Student: The target is a bacterial gamma-butyrobetaine hydroxylase-like N-terminal domain-containing protein: MILPQNIELTDPQTIRVEWRDGHLSLFSSRTLRLQCPCASCVNEWTGERTVREETIPADIRPTSWSLVGQYALAIGFSDGHNTGIYSFDLLRDLCPCDLCREERL

The starting nanobody is: QVQLQESGGGLVQAGGSLRLSCAGSGRFSSLSRVAWFRQAPGKEREFVSSINMIYGTLVYRDSVKGRFTIARDNAANAVYLQMNSLKPEDTAVYYCAAIERFSPAEYWGQGTQVTVSS

The predicted pose of the binder on its target:
């Protein structure tokens, strides 16, 4: 199981996650907001995103985070949206680095 | 800084074998992941295999499972890709790539040509 070691809001629009396996993920706040898995953003039956891309500010920022058990990260955003719970598996699947993107099965 | 050098490519008949080597210089021990990618002419670069340098976890593209094996040799500061039962579809330039621990830096070798004739 891949677990985070450190989580930082180091840039206004970046969430930095250091993983215990030594990997580093630099997530764009906008990417995570657009990929929010909550019921307001995703139809649970079809997987279709119900959030409209144009309604999300280009400069959206993370405002808070907290751990959910040992499996997920809850993230709050500057548009007031705070219902997203991102499993560590989902976060690792969303890692933007070339090696992670190319390894996805 | 880490510098990666691939070797071991060449021309081989279908059904044959090759062993690629990715030798590292500099801070090879600082790497969290080493991977092999390949690119055939006119195609996008694709993942082949990787090794997590901390946990030893191995990942393979489905089309190479059972035929290719990735392994680390710490004494040689190298990662190997043993390629068996080669097929013409394996023809490509093979690249070694690596990521350092807790760093955005990625390192790529120059590539080594593998050609599998029918």
């Amino acid at each position: 199981m891949i677990l985070p070691q450190n989580i930082e809001l180091t840039d206004p629009q970046t969430i930095r996650v250091e993983w215990r396996d030594g990997h580093l993920s630099l997530f764009s706040s906008r990417t995570l907001r657009l990929q929010c898995p909550c019921a307001s953003c995703v139809n649970e039956w079809t997987g279709e995103r119900t959030v409209r891309e144009e309604t999300i500010p280009a400069d959206i920022r993370p405002t808070s985070w907290s751990l959910v058990g040992q499996y997920a990260l809850a993230i709050g955003f500057s548009d007031g949206h705070n219902t997203g719970i991102y499993s560590f598996d989902l976060l690792r699947d969303l890692c933007p680095c070339d090696l992670c993107r190319e390894e996805r099965l | 800084q880490v510098q990666l050098q691939e070797s071991g490519g060449g021309l081989v008949q279908a059904g044959g074998s090759l062993r690629l080597s990715c030798a590292g210089s500099g801070r090879f021990s600082s790497l969290s992941r080493v991977a092999w990618f390949r690119q055939a002419p006119g195609k996008e670069r694709e993942f082949v295999s990787s090794i997590n340098m901390i946990y030893g976890t191995l990942v393979y593209r489905d089309s190479v499972k059972g035929r290719f094996t990735i392994a680390r040799d710490n004494a040689a500061n190298a990662v190997y890709l043993q390629m068996n039962s080669l097929k013409p579809e394996d023809t490509a330039v093979y690249y070694c790539a690596a990521i350092e621990r807790f760093s955005p830096a990625e390192y790529w070798g120059q590539g080594t040509q593998v050609t599998v004739s029918s």

Where does it sit?

Tutor: Numbering each chain sequentially, it covers the target's strands and turn from Glu18 to Leu26, plus a helical patch containing Asp98, Leu99, Glu102 and Glu103. All structures and outcomes here come from computer predictions assessed at the interface, not from measurements. Each variant is compared with the template, the best design so far.

Student: What does F102L do?

Tutor: The binder's Phe102, in CDR3, rests against target Glu18 and Gly22, and their backbones hydrogen-bond at Gly22. The variant scores below the template and has no reliable pose. Leucine may cover this strand surface less well than a flat ring.

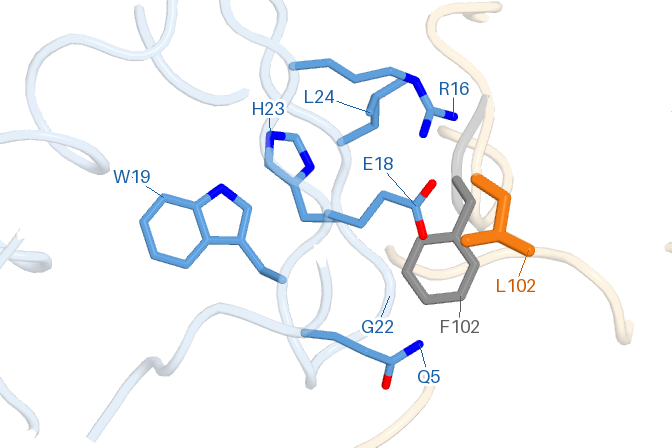
F102L overlaid on the template's pose near target Glu18 and Gly22, with the old side chain gray, the new orange and target residues blue. Here and below, any dashes link polar atoms that lie close in one sampled model; the text counts only contacts that most of the models share.

Student: And S50Y with R101N?

Tutor: Ser50 in CDR2 hydrogen-bonds to target Glu103, while Arg101 in CDR3 lies against target Gly22. The calculation disfavors the pair, and placement becomes uncertain. Tyrosine might crowd Glu103, but either replacement could be responsible.

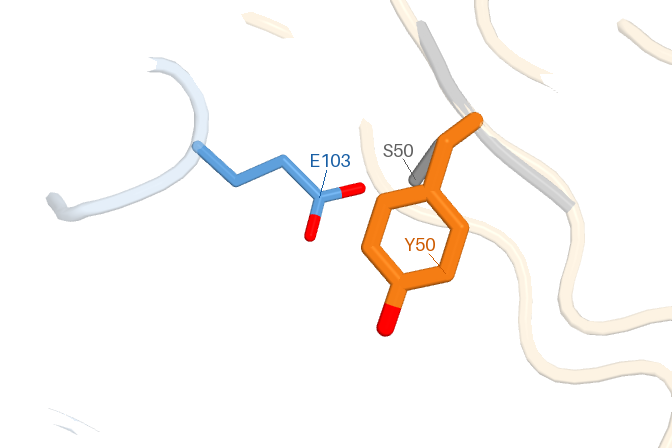
S50Y overlaid on the template's pose beside target Glu103.

Student: Suppose F102L comes with S103I?

Tutor: Phe102 covers target Glu18 and Gly22; the binder's Ser103 only grazes target Leu24. This scores below the template, without a dependable pose. Isoleucine evidently does not make up for the lost ring.

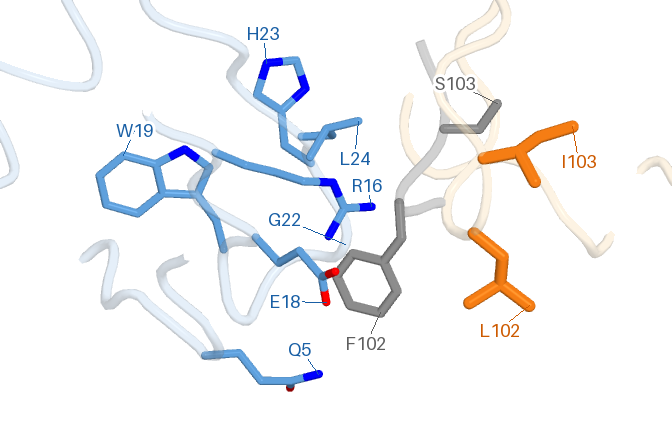
F102L and S103I overlaid on the template's pose near target Glu18, Gly22 and Leu24.

Student: What about S32V in CDR1?

Tutor: Ser32 touches target Gly22. The variant scores about level, so serine stays. Valine also reaches target Asp21, but contacts elsewhere come and go, perhaps cancelling any benefit.

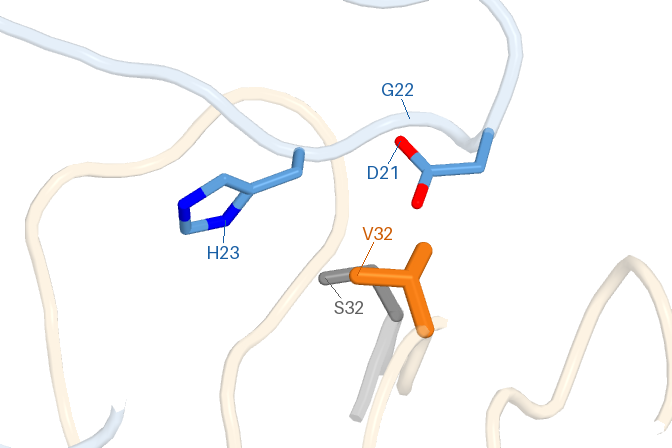
S32V beside target Asp21, Gly22 and His23.

Student: And its neighbor, with R33S?

Tutor: Arg33 forms a salt bridge with target Glu103, though it lies near the target's positive Arg92. Serine is disfavored, and no convincing pose emerges. The bridge probably outweighs that repulsion.

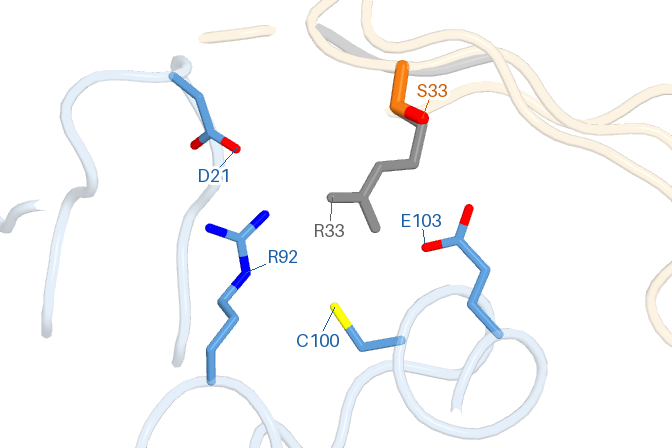
R33S overlaid on the template's pose near target Arg92 and Glu103.

Student: How does N52D fare?

Tutor: Asn52 in CDR2 brushes target Asp21. Aspartate scores below it and leaves the pose unresolved, plausibly because two negative charges would meet.

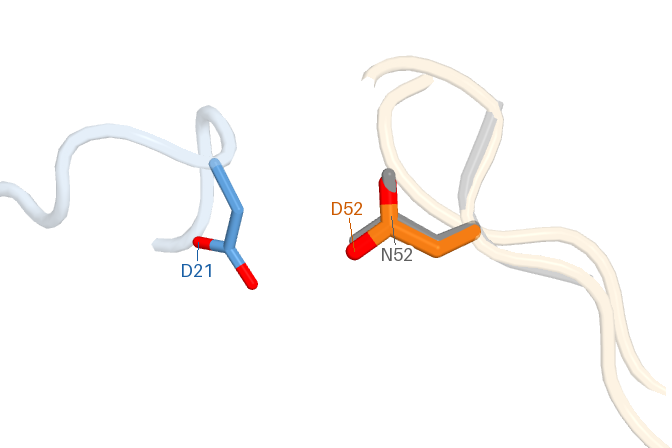
N52D overlaid on the template's pose beside target Asp21.

Student: What about Y55T with E106Q?

Tutor: Tyr55 in CDR2 touches target Asp21 and hydrogen-bonds to the target's Arg20 backbone. Glu106 in CDR3 bonds to the backbone of target Asp98, close to its like charge. The calculation favors this pair, which becomes the template. Thr55 still touches Asp21, Gln106 skims target Cys97 and Asp98, and the binder's Asn52 gains a bond to Asp21's backbone. Relieved repulsion may help, though neither replacement is isolated.

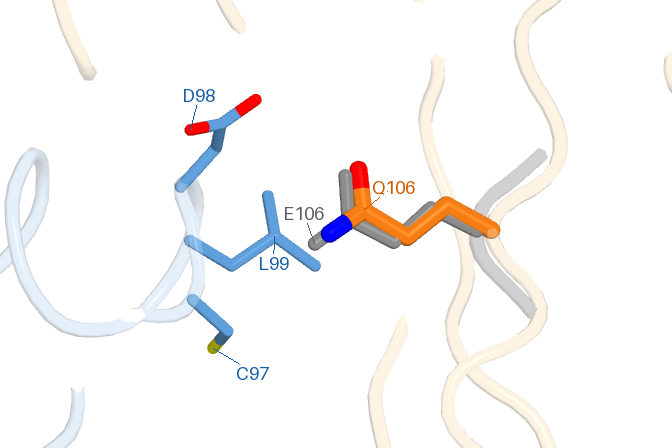
E106Q beside target Cys97, Asp98 and Leu99.

Student: And N52I with E100Q?

Tutor: Asn52 now has that backbone bond, while Glu100 in CDR3 hardly reaches target Gly22. Together they score below the template, with no trustworthy pose. Isoleucine's side chain cannot hydrogen-bond, a possible cause, but Gln100 may contribute.

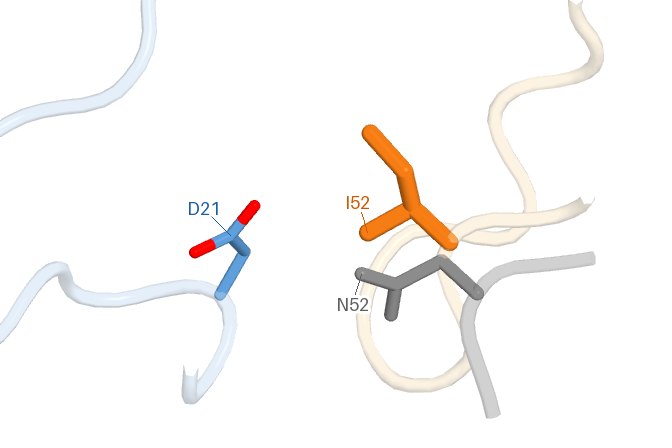
N52I beside target Asp21.

Student: What happens with I99R?

Tutor: The binder's Ile99, in CDR3, meets the target's Leu99. The score is essentially unchanged, and isoleucine remains. Arginine touches target Cys97 and Leu99 and bonds to the target's Leu24 backbone; the cost of partly burying its charge may offset those gains.

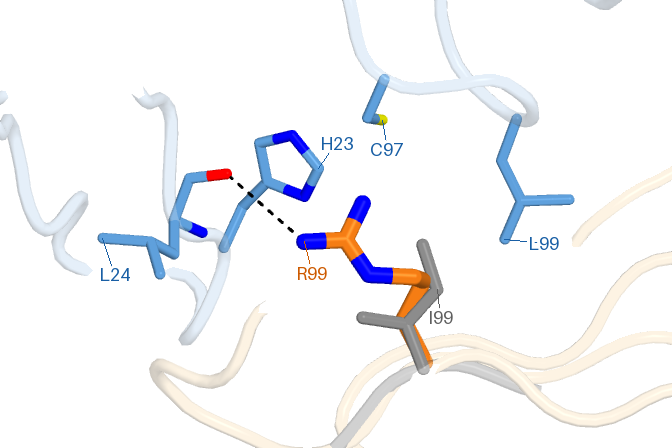
I99R among target Leu24, Cys97 and Leu99.

Student: And S103R?

Tutor: Ser103 has just a glancing contact with target Leu24. Arginine scores far below the template and cannot be placed reliably. So light a contact doesn't explain that; the loop may need a small residue here.

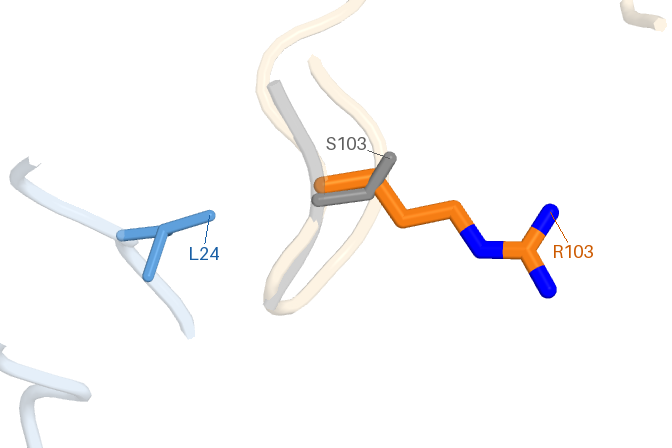
S103R beside target Leu24.

Student: How does F102L behave on this template?

Tutor: Phe102 now also touches target Gln5 and bonds through its backbone to target Arg16. Leucine is again disfavored, with an uncertain pose, suggesting the ring matters in both settings.

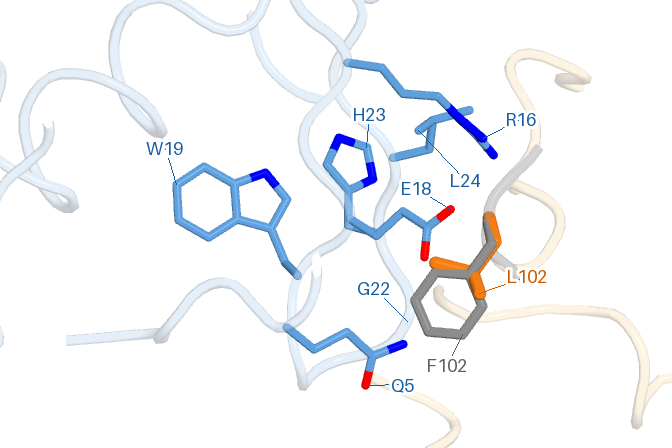
F102L near target Gln5, Arg16, Glu18 and Gly22.

Student: What about A35F?

Tutor: Ala35 in CDR1 makes no consistent target contact. Phenylalanine scores above it and enters the template. The ring settles against target Leu99, probably filling an empty space with hydrophobic contact. The binder's Val59 also reaches target Glu103, and its Gln106 bonds to target Asp98.

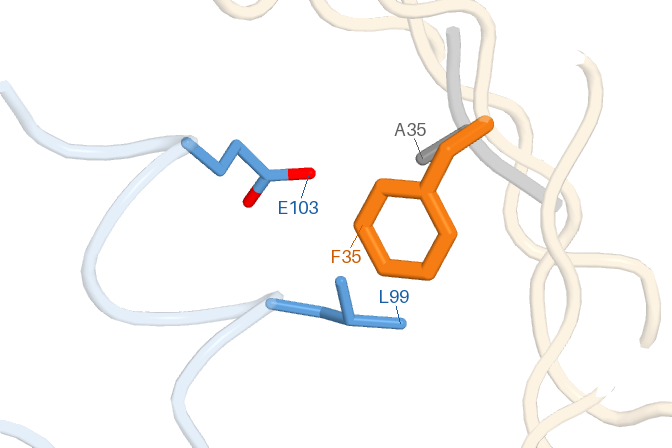
A35F beside target Leu99 and Glu103.

Student: And I99L?

Tutor: The binder's Ile99 leans on target Leu99. Leucine is favored and carried forward. It keeps that contact and adds target Cys97, so branching farther from the backbone seems to fit better.

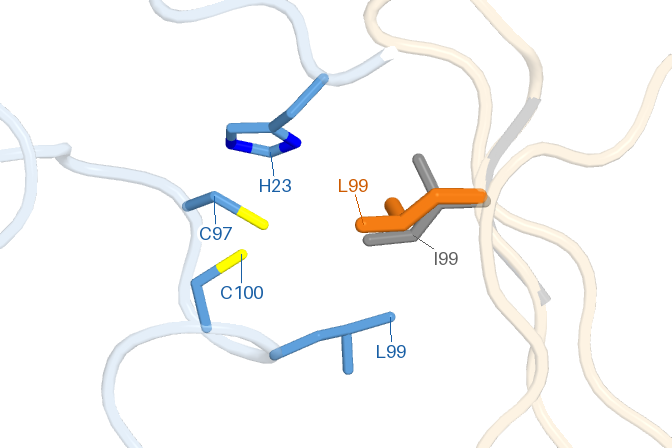
I99L beside target Cys97 and Leu99.

Student: What does F102H give?

Tutor: Phe102 spans target Gln5, Glu18 and Gly22. Histidine scores below the template. It keeps the Gly22 backbone bond and hydrogen-bonds to Glu18, but loses the packing against Gln5 and Glu18. Broad coverage appears more valuable than the added polar bond.

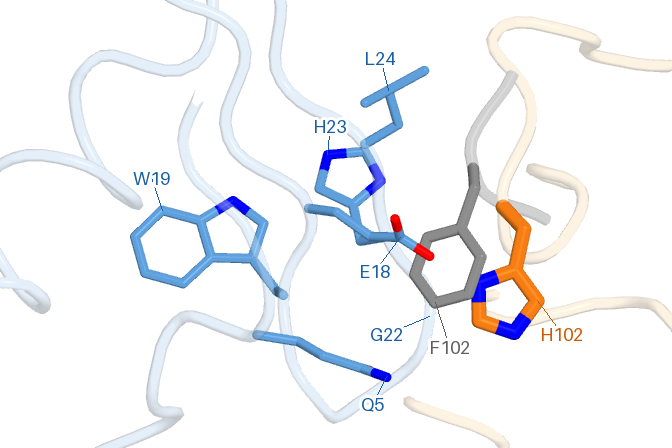
F102H near target Gln5, Glu18 and Gly22.

Student: What about I54V, R101K and P104T together?

Tutor: Ile54 in CDR2 touches target Asp21; in CDR3, Arg101 grazes target Gly22 and Pro104 grazes target Leu24. The trio scores above the template and replaces it. Val54 keeps Asp21, Lys101 sits closer against Gly22, and Thr104 meets target Leu26. The binder's Asn52 switches to Asp21's side chain, while its Leu99 loses target Cys97. CDR3 may seat better, but no single replacement can be credited.

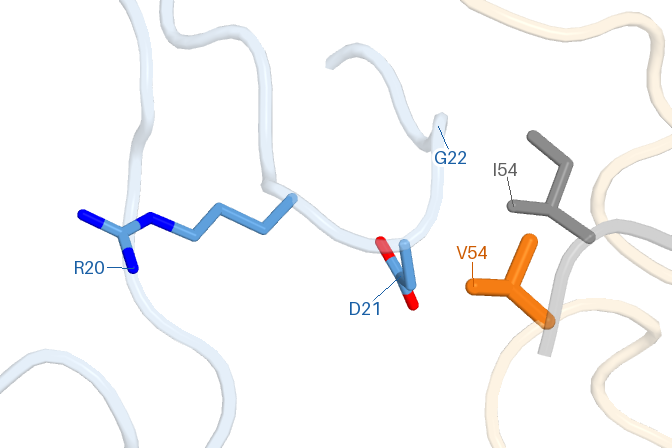
I54V near target Arg20, Asp21 and Gly22.

Student: And N52S, K101R and S103E?

Tutor: Asn52 bonds to target Asp21, Lys101 contacts target Gly22, and Ser103 skims target Leu24. The calculation disfavors this combination. All three new side chains only brush those partners. Losing the Asp21 bond could matter, though the effects cannot be separated.

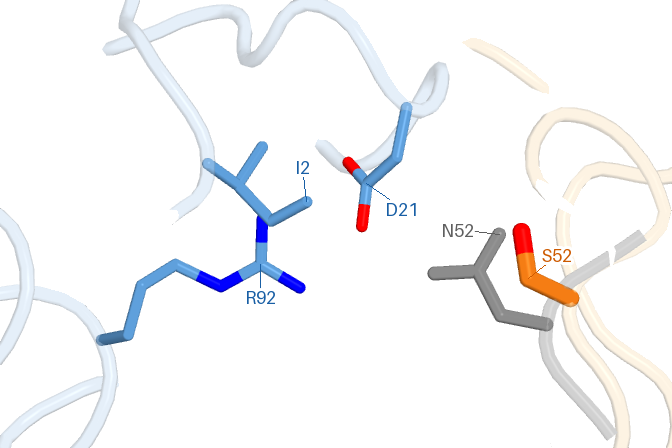
N52S near target Ile2, Asp21 and Arg92.

Student: What about F102H with S103F?

Tutor: Phe102 covers target Gln5, Glu18 and Gly22, with Ser103 lightly touching target Leu24. This variant scores far below the template. His102 bonds to Glu18 and Gly22 but loses the packing, and Phe103 scarcely meets Leu24. Histidine alone was disfavored on an earlier template, and unproductive bulk next door may compound the loss.

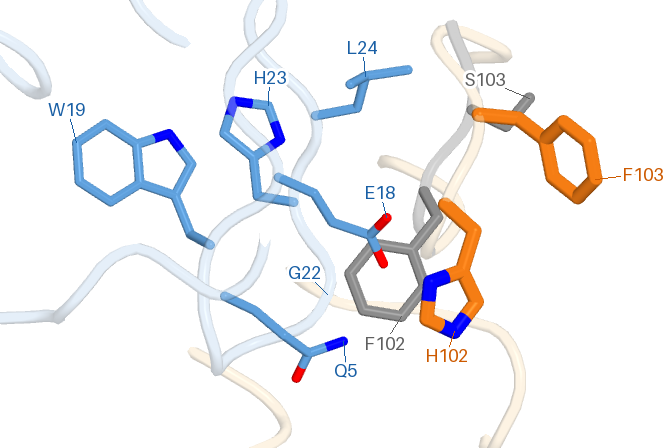
F102H and S103F near target Glu18, Gly22 and Leu24.

Student: Which design comes out best?

Tutor: The one carrying A35F, I54V, Y55T, I99L, R101K, P104T and E106Q. It scores far above the start, with a confidently predicted interface, though real binding is unknown. Its sequence is: QVQLQESGGGLVQAGGSLRLSCAGSGRFSSLSRVFWFRQAPGKEREFVSSINMVTGTLVYRDSVKGRFTIARDNAANAVYLQMNSLKPEDTAVYYCAALEKFSTAQYWGQGTQVTVSS

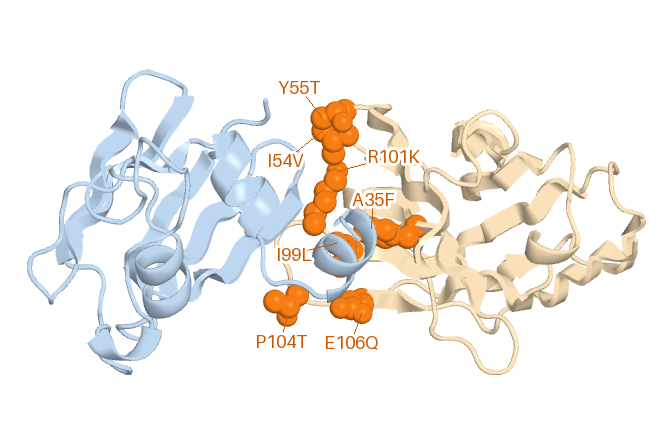
The final complex, with the target pale blue, the binder pale orange and changed side chains as orange spheres.

Student: So what does this target want from a binder?

Tutor: The predictions favor hydrophobic enclosure of target Leu99, supplied by the binder's Phe35, Phe37, Leu99 and Trp108. On the strands, they favor phenylalanine at binder position 102, lying across target Gln5, Glu18 and Gly22 with a backbone bond to Gly22.

The target's acidic residues get positive or neutral polar partners in the best model: Arg33 and Ser50 for Glu103, Arg45 for Glu102, Asn52 for Asp21, and Gln106 for Asp98.

In the binder, the predictions argue against leucine or histidine at 102, giving up Arg33, and placing a negative charge at 52. Position 103 seems best left as serine: every larger residue appears in a disfavored variant, although only arginine is tested alone.